# Reading a minibinder's interface with acyl carrier protein

One serine distinguishes this site: in acyl carrier proteins, the serine of the Asp-Ser-Leu motif bears the phosphopantetheine arm that holds growing acyl chains.

The target is an acyl carrier protein from Marinobacter: MITEQQVKDAIIAAGIDVDVSTIGPQDDLGDHGIDSLDFFNLFLELEDVGGKKIPDEDIDKMNTIEAIIQFYAG

The starting binder has 71 residues and three helices: QEEEEERRRRRRAKARKIKESVKKSPALRELARRFFRRIIERRRRDGGAEAEEEIEALYELLDFIDELDNQ

Predicted starting complex, target first:
Amino acid sequence: MITEQQVKDAIIAAGIDVDVSTIGPQDDLGDHGIDSLDFFNLFLELEDVGGKKIPDEDIDKMNTIEAIIQFYAG
Amino acid sequence: QEEEEERRRRRRAKARKIKESVKKSPALRELARRFFRRIIERRRRDGGAEAEEEIEALYELLDFIDELDNQ
Repeated sequence: MITEQQVKDAIIAAGIDVDVSTIGPQDDLGDHGIDSLDFFNLFLELEDVGGKKIPDEDIDKMNTIEAIIQFYAG
Repeated sequence: QEEEEERRRRRRAKARKIKESVKKSPALRELARRFFRRIIERRRRDGGAEAEEEIEALYELLDFIDELDNQ
């Protein structure tokens, strides 16, 4: 289980150049300039924090902070 | 357009980091392959110049991963 702040911290740790304070939890991350390479690096950080592999079917669905939180909530 | 050049430079740096990571871990290669193929499919439906640049970068990474797996 991870929090919205932990997701935002992971975005920063992934080296993504975005002001995380401007991202609402239901905002499409791609609309904030987060590209597919950014998403891959973000998922690497999240797997370290959450300790859980991301299934193929969930890769396309994790485009918002809320979706990421829900994935790790279980 | 200095913004576009900056964006492309950042993309290349991101790609380099991903290449280093997948060299170290077959599990990351499999994750990356699954991830990039799914994103390519989605971006193909979106269309546009930005999507095409992103797709091109993803194909380059898939190519690199395939070379590693064939060693």

Target Ser36 lies between Asp35 and Asp38, near a hydrophobic surface made of Leu37, Phe39, Phe40, Phe43, Leu44 and Ile59. Every structure and every effect on binding described here is computed, not measured.

Each step makes one or more replacements in the template, the best binder so far, and is compared with it. Only improvements are carried forward.

## Around target Asp56 and Phe40

Step 1 assesses Arg34→Phe, and the binder is predicted to perform much like the template, which stays unchanged. The arginine, on helix 2, rests against target Asp56 and forms a salt bridge with it. Phenylalanine keeps the contact without the charge, suggesting that this bridge contributes little.

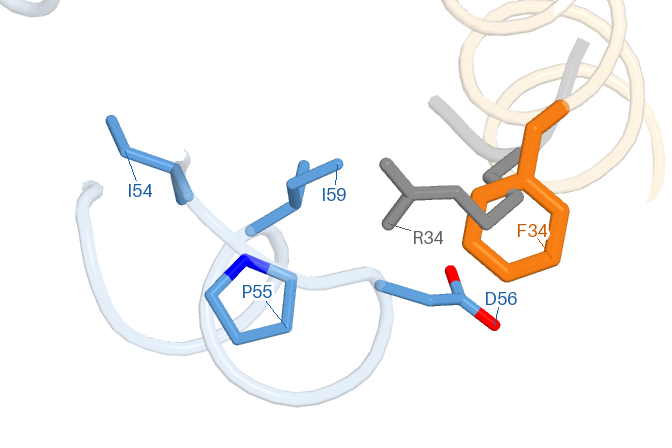
Arg34→Phe beside target Asp56 and Ile59, with the old side chain gray, the new one orange and target residues blue. Each close-up shows one of several predicted models, with close polar atoms joined by dashes; the text counts only contacts that most of the models share.

In step 2, Ile18→Asp makes the binder inferior to the template in predicted binding. The isoleucine reaches from helix 1 to target Leu37 and Phe40. The variant cannot be placed reliably, so its contacts are unknown, but a carboxylate would plausibly be costly to bury against these nonpolar side chains.

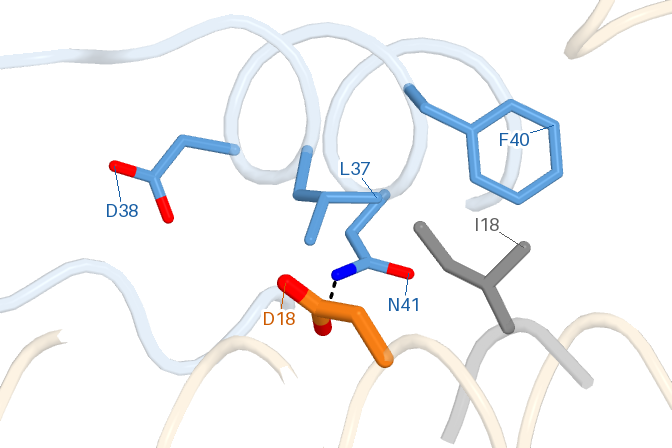
Ile18→Asp with target Leu37, Asp38, Phe40 and Asn41.

For step 3, the model suggests that Phe36→Asn hardly affects recognition of the target, and the template stands. Both side chains reach from helix 2 to target Phe40. Elsewhere, the backbone of binder Lys14 gains a hydrogen bond to target Asn41, and binder Lys17 gains one to the backbone of target Ala13, while binder Ile18, Leu31 and Arg34 each lose some packing. These gains and losses may cancel.

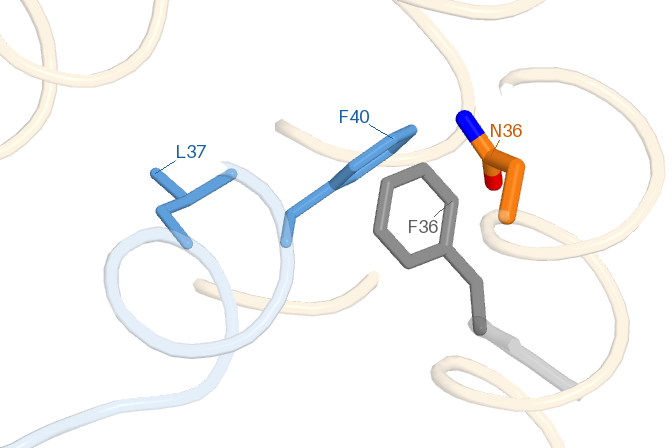
Phe36→Asn with target Leu37 and Phe40.

## Helix 2 and the binder's amino terminus

Step 4 is Ile39→Leu, and its predicted binding outlook is positive. The isoleucine on helix 2 only grazes target Ser36 and Asp60, whereas leucine settles against target Phe40. Moving the branch one carbon farther from the backbone may let the same hydrophobic bulk reach the ring. Binder Leu58 also meets target Leu37, although some packing is lost elsewhere. This design becomes the template.

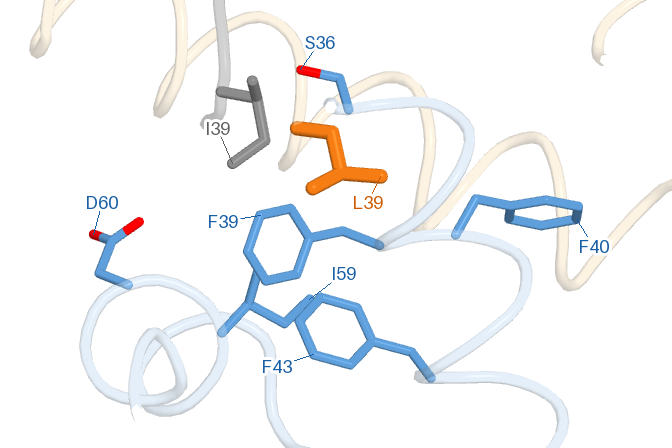
Ile39→Leu amid target Ser36, Phe39, Phe40, Phe43, Ile59 and Asp60.

Step 5 assesses Arg38→Pro + Arg45→Gly, both on helix 2, and the binder is predicted to outperform the template. Proline still lies against target Asp56 and Ile59, but gives up the arginine's salt bridge to target Asp60 and hydrogen bond to the Asp56 backbone. Glycine removes only a glancing contact with Asp60. Binder Leu39 now reaches target Ile59, while binder Arg34 loses its bridge to target Asp56.

Proline and glycine usually destabilize helices, so better nonpolar packing may be outweighing several costs. Neither replacement can be credited separately, and both are carried forward.

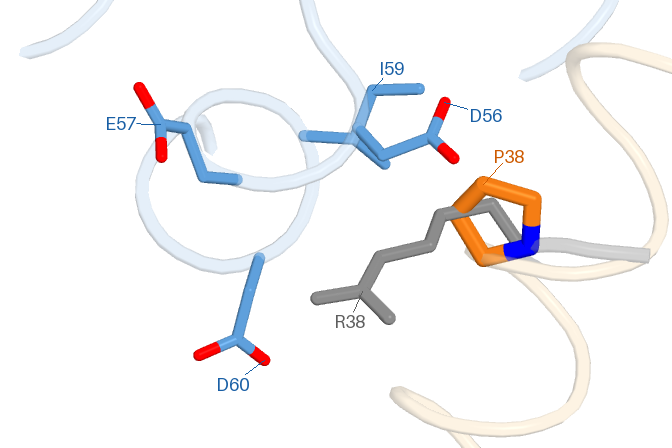
Arg38→Pro with target Asp56, Glu57, Ile59 and Asp60.

In step 6, Gln1→Ser makes the binder superior to the template in predicted binding, and it is kept. Neither residue at this terminal position holds any lasting contact with the target, so the contacts do not explain the gain.

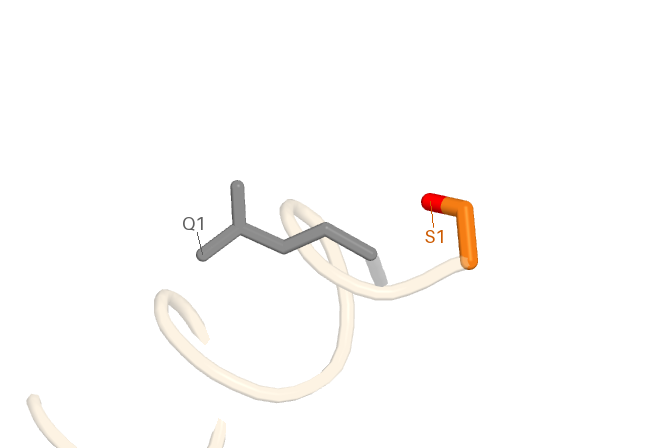
Gln1→Ser, with the old binder overlaid on the new pose and no target residue near enough to draw.

## The aromatic patch and its rim

For step 7, the model suggests that Arg10→Met + Leu31→Lys + Leu39→Met greatly hinders recognition. On helix 1, Met10 forfeits a salt bridge to target Asp17. On helix 2, Lys31 keeps the contact with target Leu44 and adds a bridge to target Glu47. Binder Met39 stays on target Phe40 and Phe43 but trades Ile59 for Ser36 and Phe39. Binder Arg34 also approaches the similarly charged target Lys53. Lost attraction, new repulsion or methionine's flexibility could each contribute, and the set is discarded.

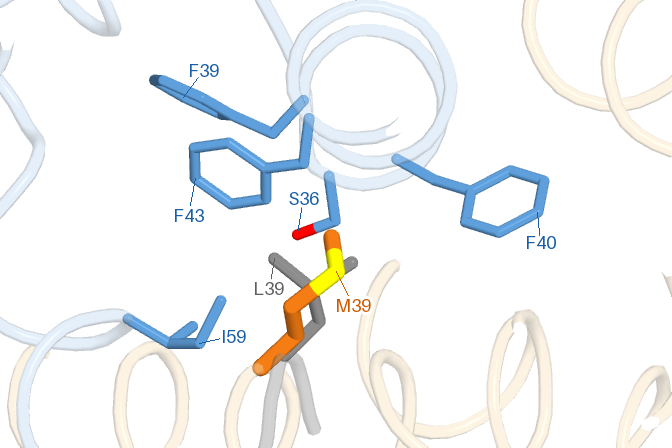
Leu39→Met amid target Ser36, Phe39, Phe40, Phe43 and Ile59.

Step 8 is Phe35→Ile, and its computed binding outlook is strongly negative. From helix 2, the phenylalanine spans target Phe40, Phe43, Leu44, Glu47 and Ile59. Isoleucine retains only Phe43 and Ile59. Its neighbours adjust too, with binder Leu31 moving onto target Phe40 and binder Leu39 leaving it. In these surroundings, the smaller, branched side chain seems to cover the patch less well.

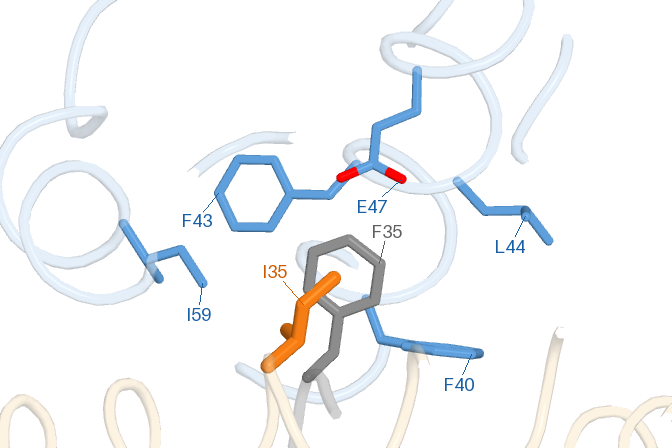
Phe35→Ile with target Phe40, Phe43, Leu44, Glu47 and Ile59.

## Target Ser36 and its flanking aspartates

Step 9 assesses Arg43→Tyr, and the binder is predicted to underperform the template by a wide margin. Either side chain on helix 2 merely brushes target Ser36, so local contacts explain little. The cause may be indirect: among other rearrangements, binder Arg11 leaves target Leu37, binder Leu31 leaves target Leu44, and binder Arg34 loses the bridge it makes to target Glu47 in this template.

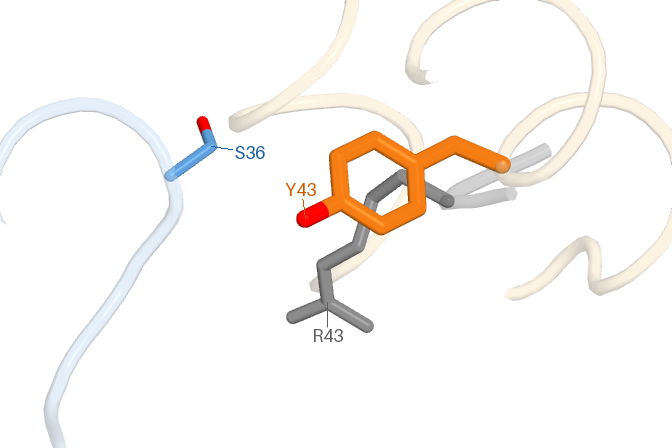
Arg43→Tyr near target Ser36, with the old binder overlaid on the new pose.

In step 10, Lys14→Arg makes the binder far inferior to the template in predicted binding. From helix 1, both residues form salt bridges with target Asp35 and Asp38 and lie against Leu37 and Asp38. Binder Arg11 even gains a bridge to target Asp35. The contacts do not account for the loss, though lysine's compact ammonium group may fit here better than a broad guanidinium.

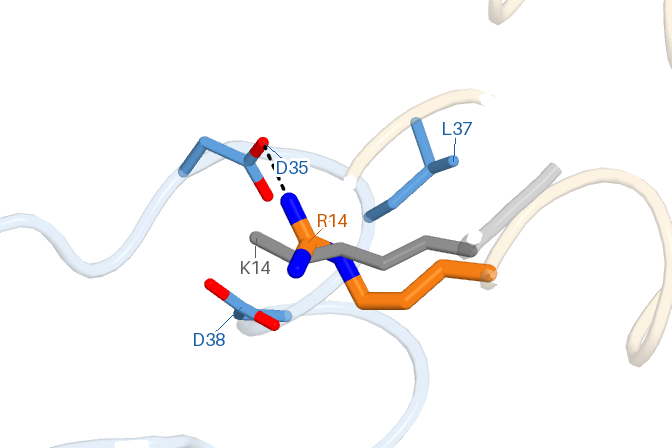
Lys14→Arg with target Asp35, Leu37 and Asp38.

For step 11, the model suggests that Arg43→Thr + Glu54→Gly + Leu58→His severely hinders recognition. Threonine loses the arginine's faint touch on target Ser36. On helix 3, glycine removes the glutamate's hydrogen bonds to that serine's backbone and side chain, while histidine stays against target Leu37 and makes its own hydrogen bond to the serine.

The binder shifts on the target, and its Phe35 leaves target Leu44 and Glu47. Losing the glutamate anchor is a plausible cause, but this step cannot separate the replacements, and none is kept.

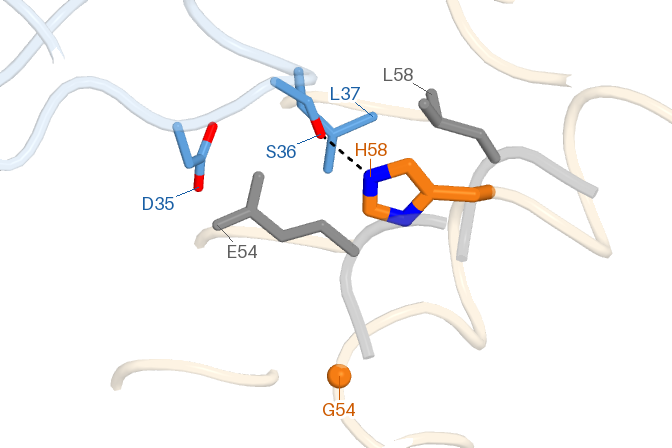
Leu58→His + Glu54→Gly beside target Asp35, Ser36 and Leu37.

## Helix 2 from target Leu44 to Ser36

Step 12 is Glu2→Arg + Leu31→Ala + Phe35→Ile, and its predicted binding outlook is positive. Binder position 2, on helix 1, has no stable target contact before or after. Alanine only skims target Phe40 and Leu44, where leucine rested on Leu44. Binder Ile35 now covers target Phe40 as well as Phe43 and Ile59. Binder Leu39 adds target Phe39, while binder Arg10 loses its bridge to target Asp17. All three replacements enter the template.

Compare step 8, where the same isoleucine alone is very costly. Shrinking binder residue 31 may give it room to reach target Phe40, although the added positive charge at position 2 could also suit this acidic target. A replacement's value can depend on what accompanies it.

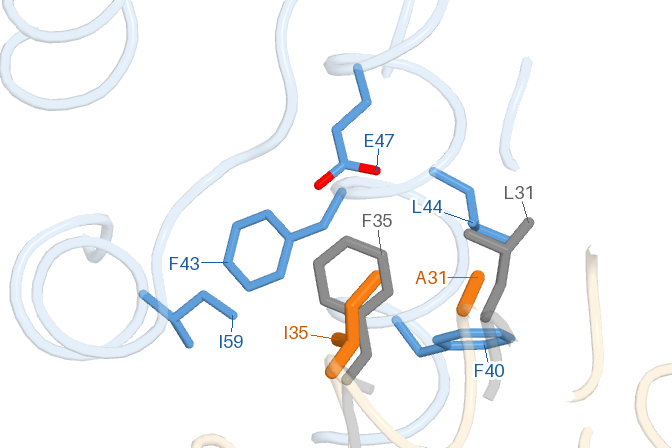
Phe35→Ile + Leu31→Ala with target Phe40, Phe43, Leu44, Glu47 and Ile59.

Step 13 assesses Phe36→Leu, and the binder is predicted to underperform the template. Both side chains meet target Phe40, and binder Ile18 gains a contact with target Asn41, so no lost contact explains the result. Since asparagine is tolerated here in step 3, a ring is not always required. Leucine's shape or the changed surroundings may matter.

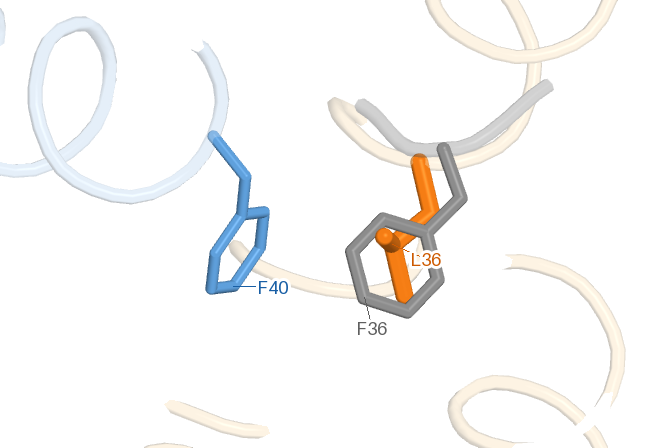
Phe36→Leu against target Phe40.

In step 14, Arg43→His leaves the binder inferior to the template in modelled binding. Histidine turns a marginal contact with target Ser36 into a hydrogen bond. However, binder Arg11 leaves target Leu37, as in step 9, and binder Arg42 loses its hydrogen bond to the backbone of target Met62. The new bond may not repay those losses.

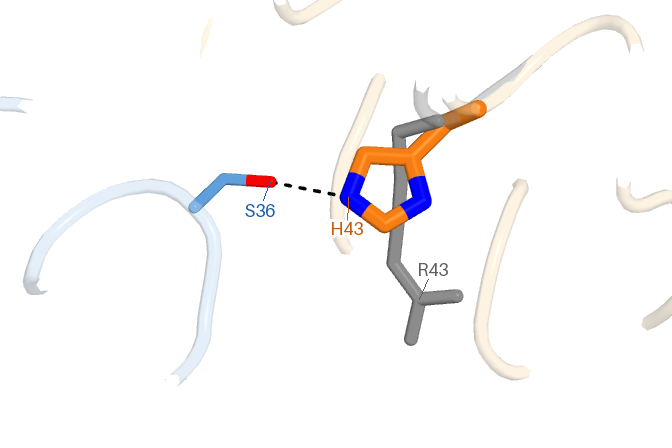
Arg43→His beside target Ser36.

## Around target Leu37 and the charged edges

For step 15, the model suggests that Arg11→Glu + Arg34→Val + Ala57→Val greatly hinders recognition. On helix 1, an arginine lying against target Leu37 becomes a negative charge near target Asp35. Binder Val34 gives up the bridge to target Glu47 and the contact with Lys53, and scarcely reaches Asp56 and Ile59. On helix 3, Val57 makes fuller contact with target Leu37. The charge changes plausibly outweigh that packing, though none is tested alone, and the set is dropped.

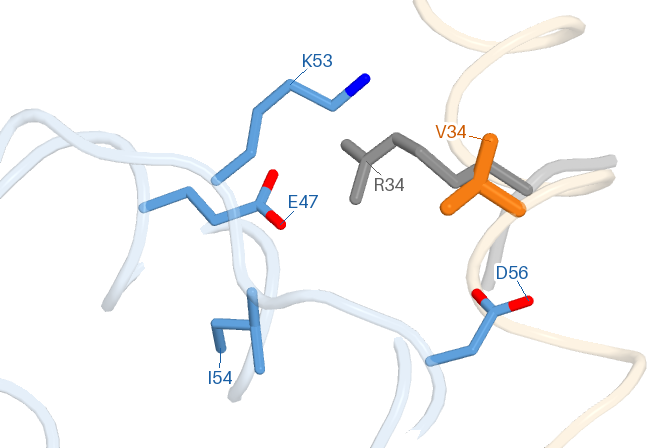
Arg34→Val with target Glu47, Lys53, Ile54 and Asp56.

Step 16 is Arg8→Val, and its computed binding outlook is about neutral. Neither side chain at this helix 1 position engages the target consistently, which fits the outcome. The template keeps its arginine.

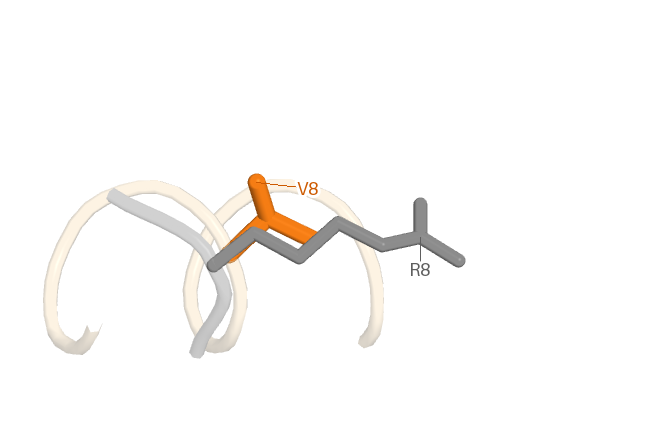
Arg8→Val, with no target residue close enough to show.

Step 17 assesses Ile18→Arg, and the binder is predicted to fall far below the template. Arginine still touches target Leu37 and Phe40 and adds a hydrogen bond to Asn41, but binder Arg11 leaves target Leu37 and binder Leu28 leaves target Leu44. Together with step 2, this suggests that a charge of either sign suits this nonpolar spot poorly.

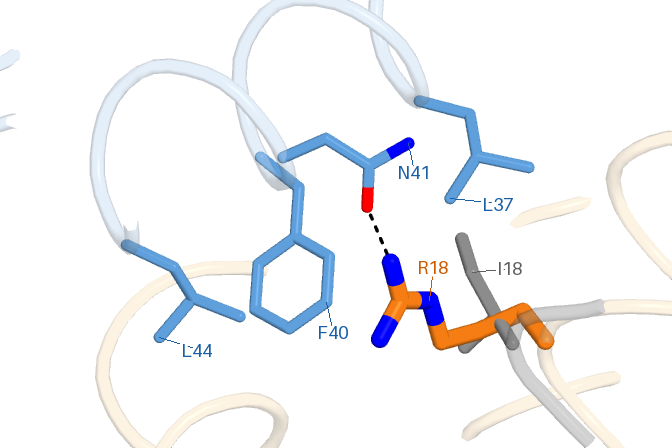
Ile18→Arg with target Leu37, Phe40, Asn41 and Leu44.

In step 18, Phe36→Leu + Glu54→Val makes the binder far inferior to the template in predicted binding. Leucine stays against target Phe40. Valine relieves the glutamate's unfavorable closeness to target Asp35, but loses the hydrogen bonds to Ser36 and hardly reaches that region. Binder Ile18 also leaves target Leu37. Because Phe36→Leu alone costs less on this same template in step 13, the extra damage points to Glu54→Val, probably through those missing bonds.

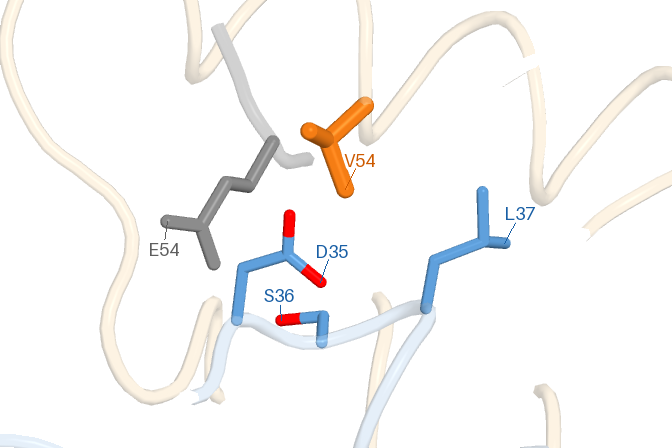
Glu54→Val beside target Asp35, Ser36 and Leu37.

## The interface as a whole

The best design is the template from step 12, which is predicted to bind far better than the starting binder. It carries Gln1→Ser + Glu2→Arg + Leu31→Ala + Phe35→Ile + Arg38→Pro + Ile39→Leu + Arg45→Gly, and its interface is modelled with confidence.

Its sequence is: SREEEERRRRRRAKARKIKESVKKSPALREAARRIFRPLIERRRGDGGAEAEEEIEALYELLDFIDELDNQ

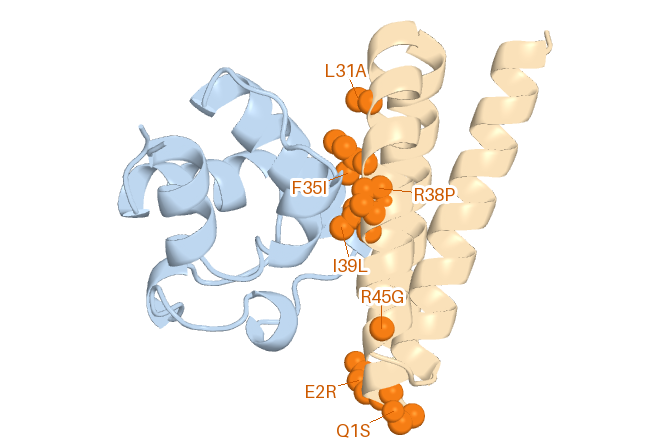
The whole final complex, with the target pale blue, the binder pale orange and side chains that differ from the start as orange spheres.

The predictions favor a fitted nonpolar surface over target Phe39, Phe40, Phe43 and Ile59. The binder supplies it through Leu39 and Ile35, supported by Ala32, Phe36 and Pro38, with Ile35 favored only alongside Ala31 and Arg2. Binder position 18 is best kept hydrophobic, spanning target Leu37 and Phe40, while binder Arg11, Leu58 and Leu61 also cover that leucine.

Around this core, the predictions favor specific polar partners: binder Lys14 for target Asp35 and Asp38, and binder Glu54 for target Ser36. In the best design, binder Arg34 and Arg37 also pair with target Glu47 and Asp56, and binder Arg42 reaches the target backbone at Ile59 and Met62.

In the binder, the predictions argue against a charge at position 18, arginine at 14, leucine at 36, tyrosine or histidine at 43, and removing the glutamate at 54. They also caution against judging a replacement by a new hydrogen bond or salt bridge alone, since several designs gain one and still fare worse.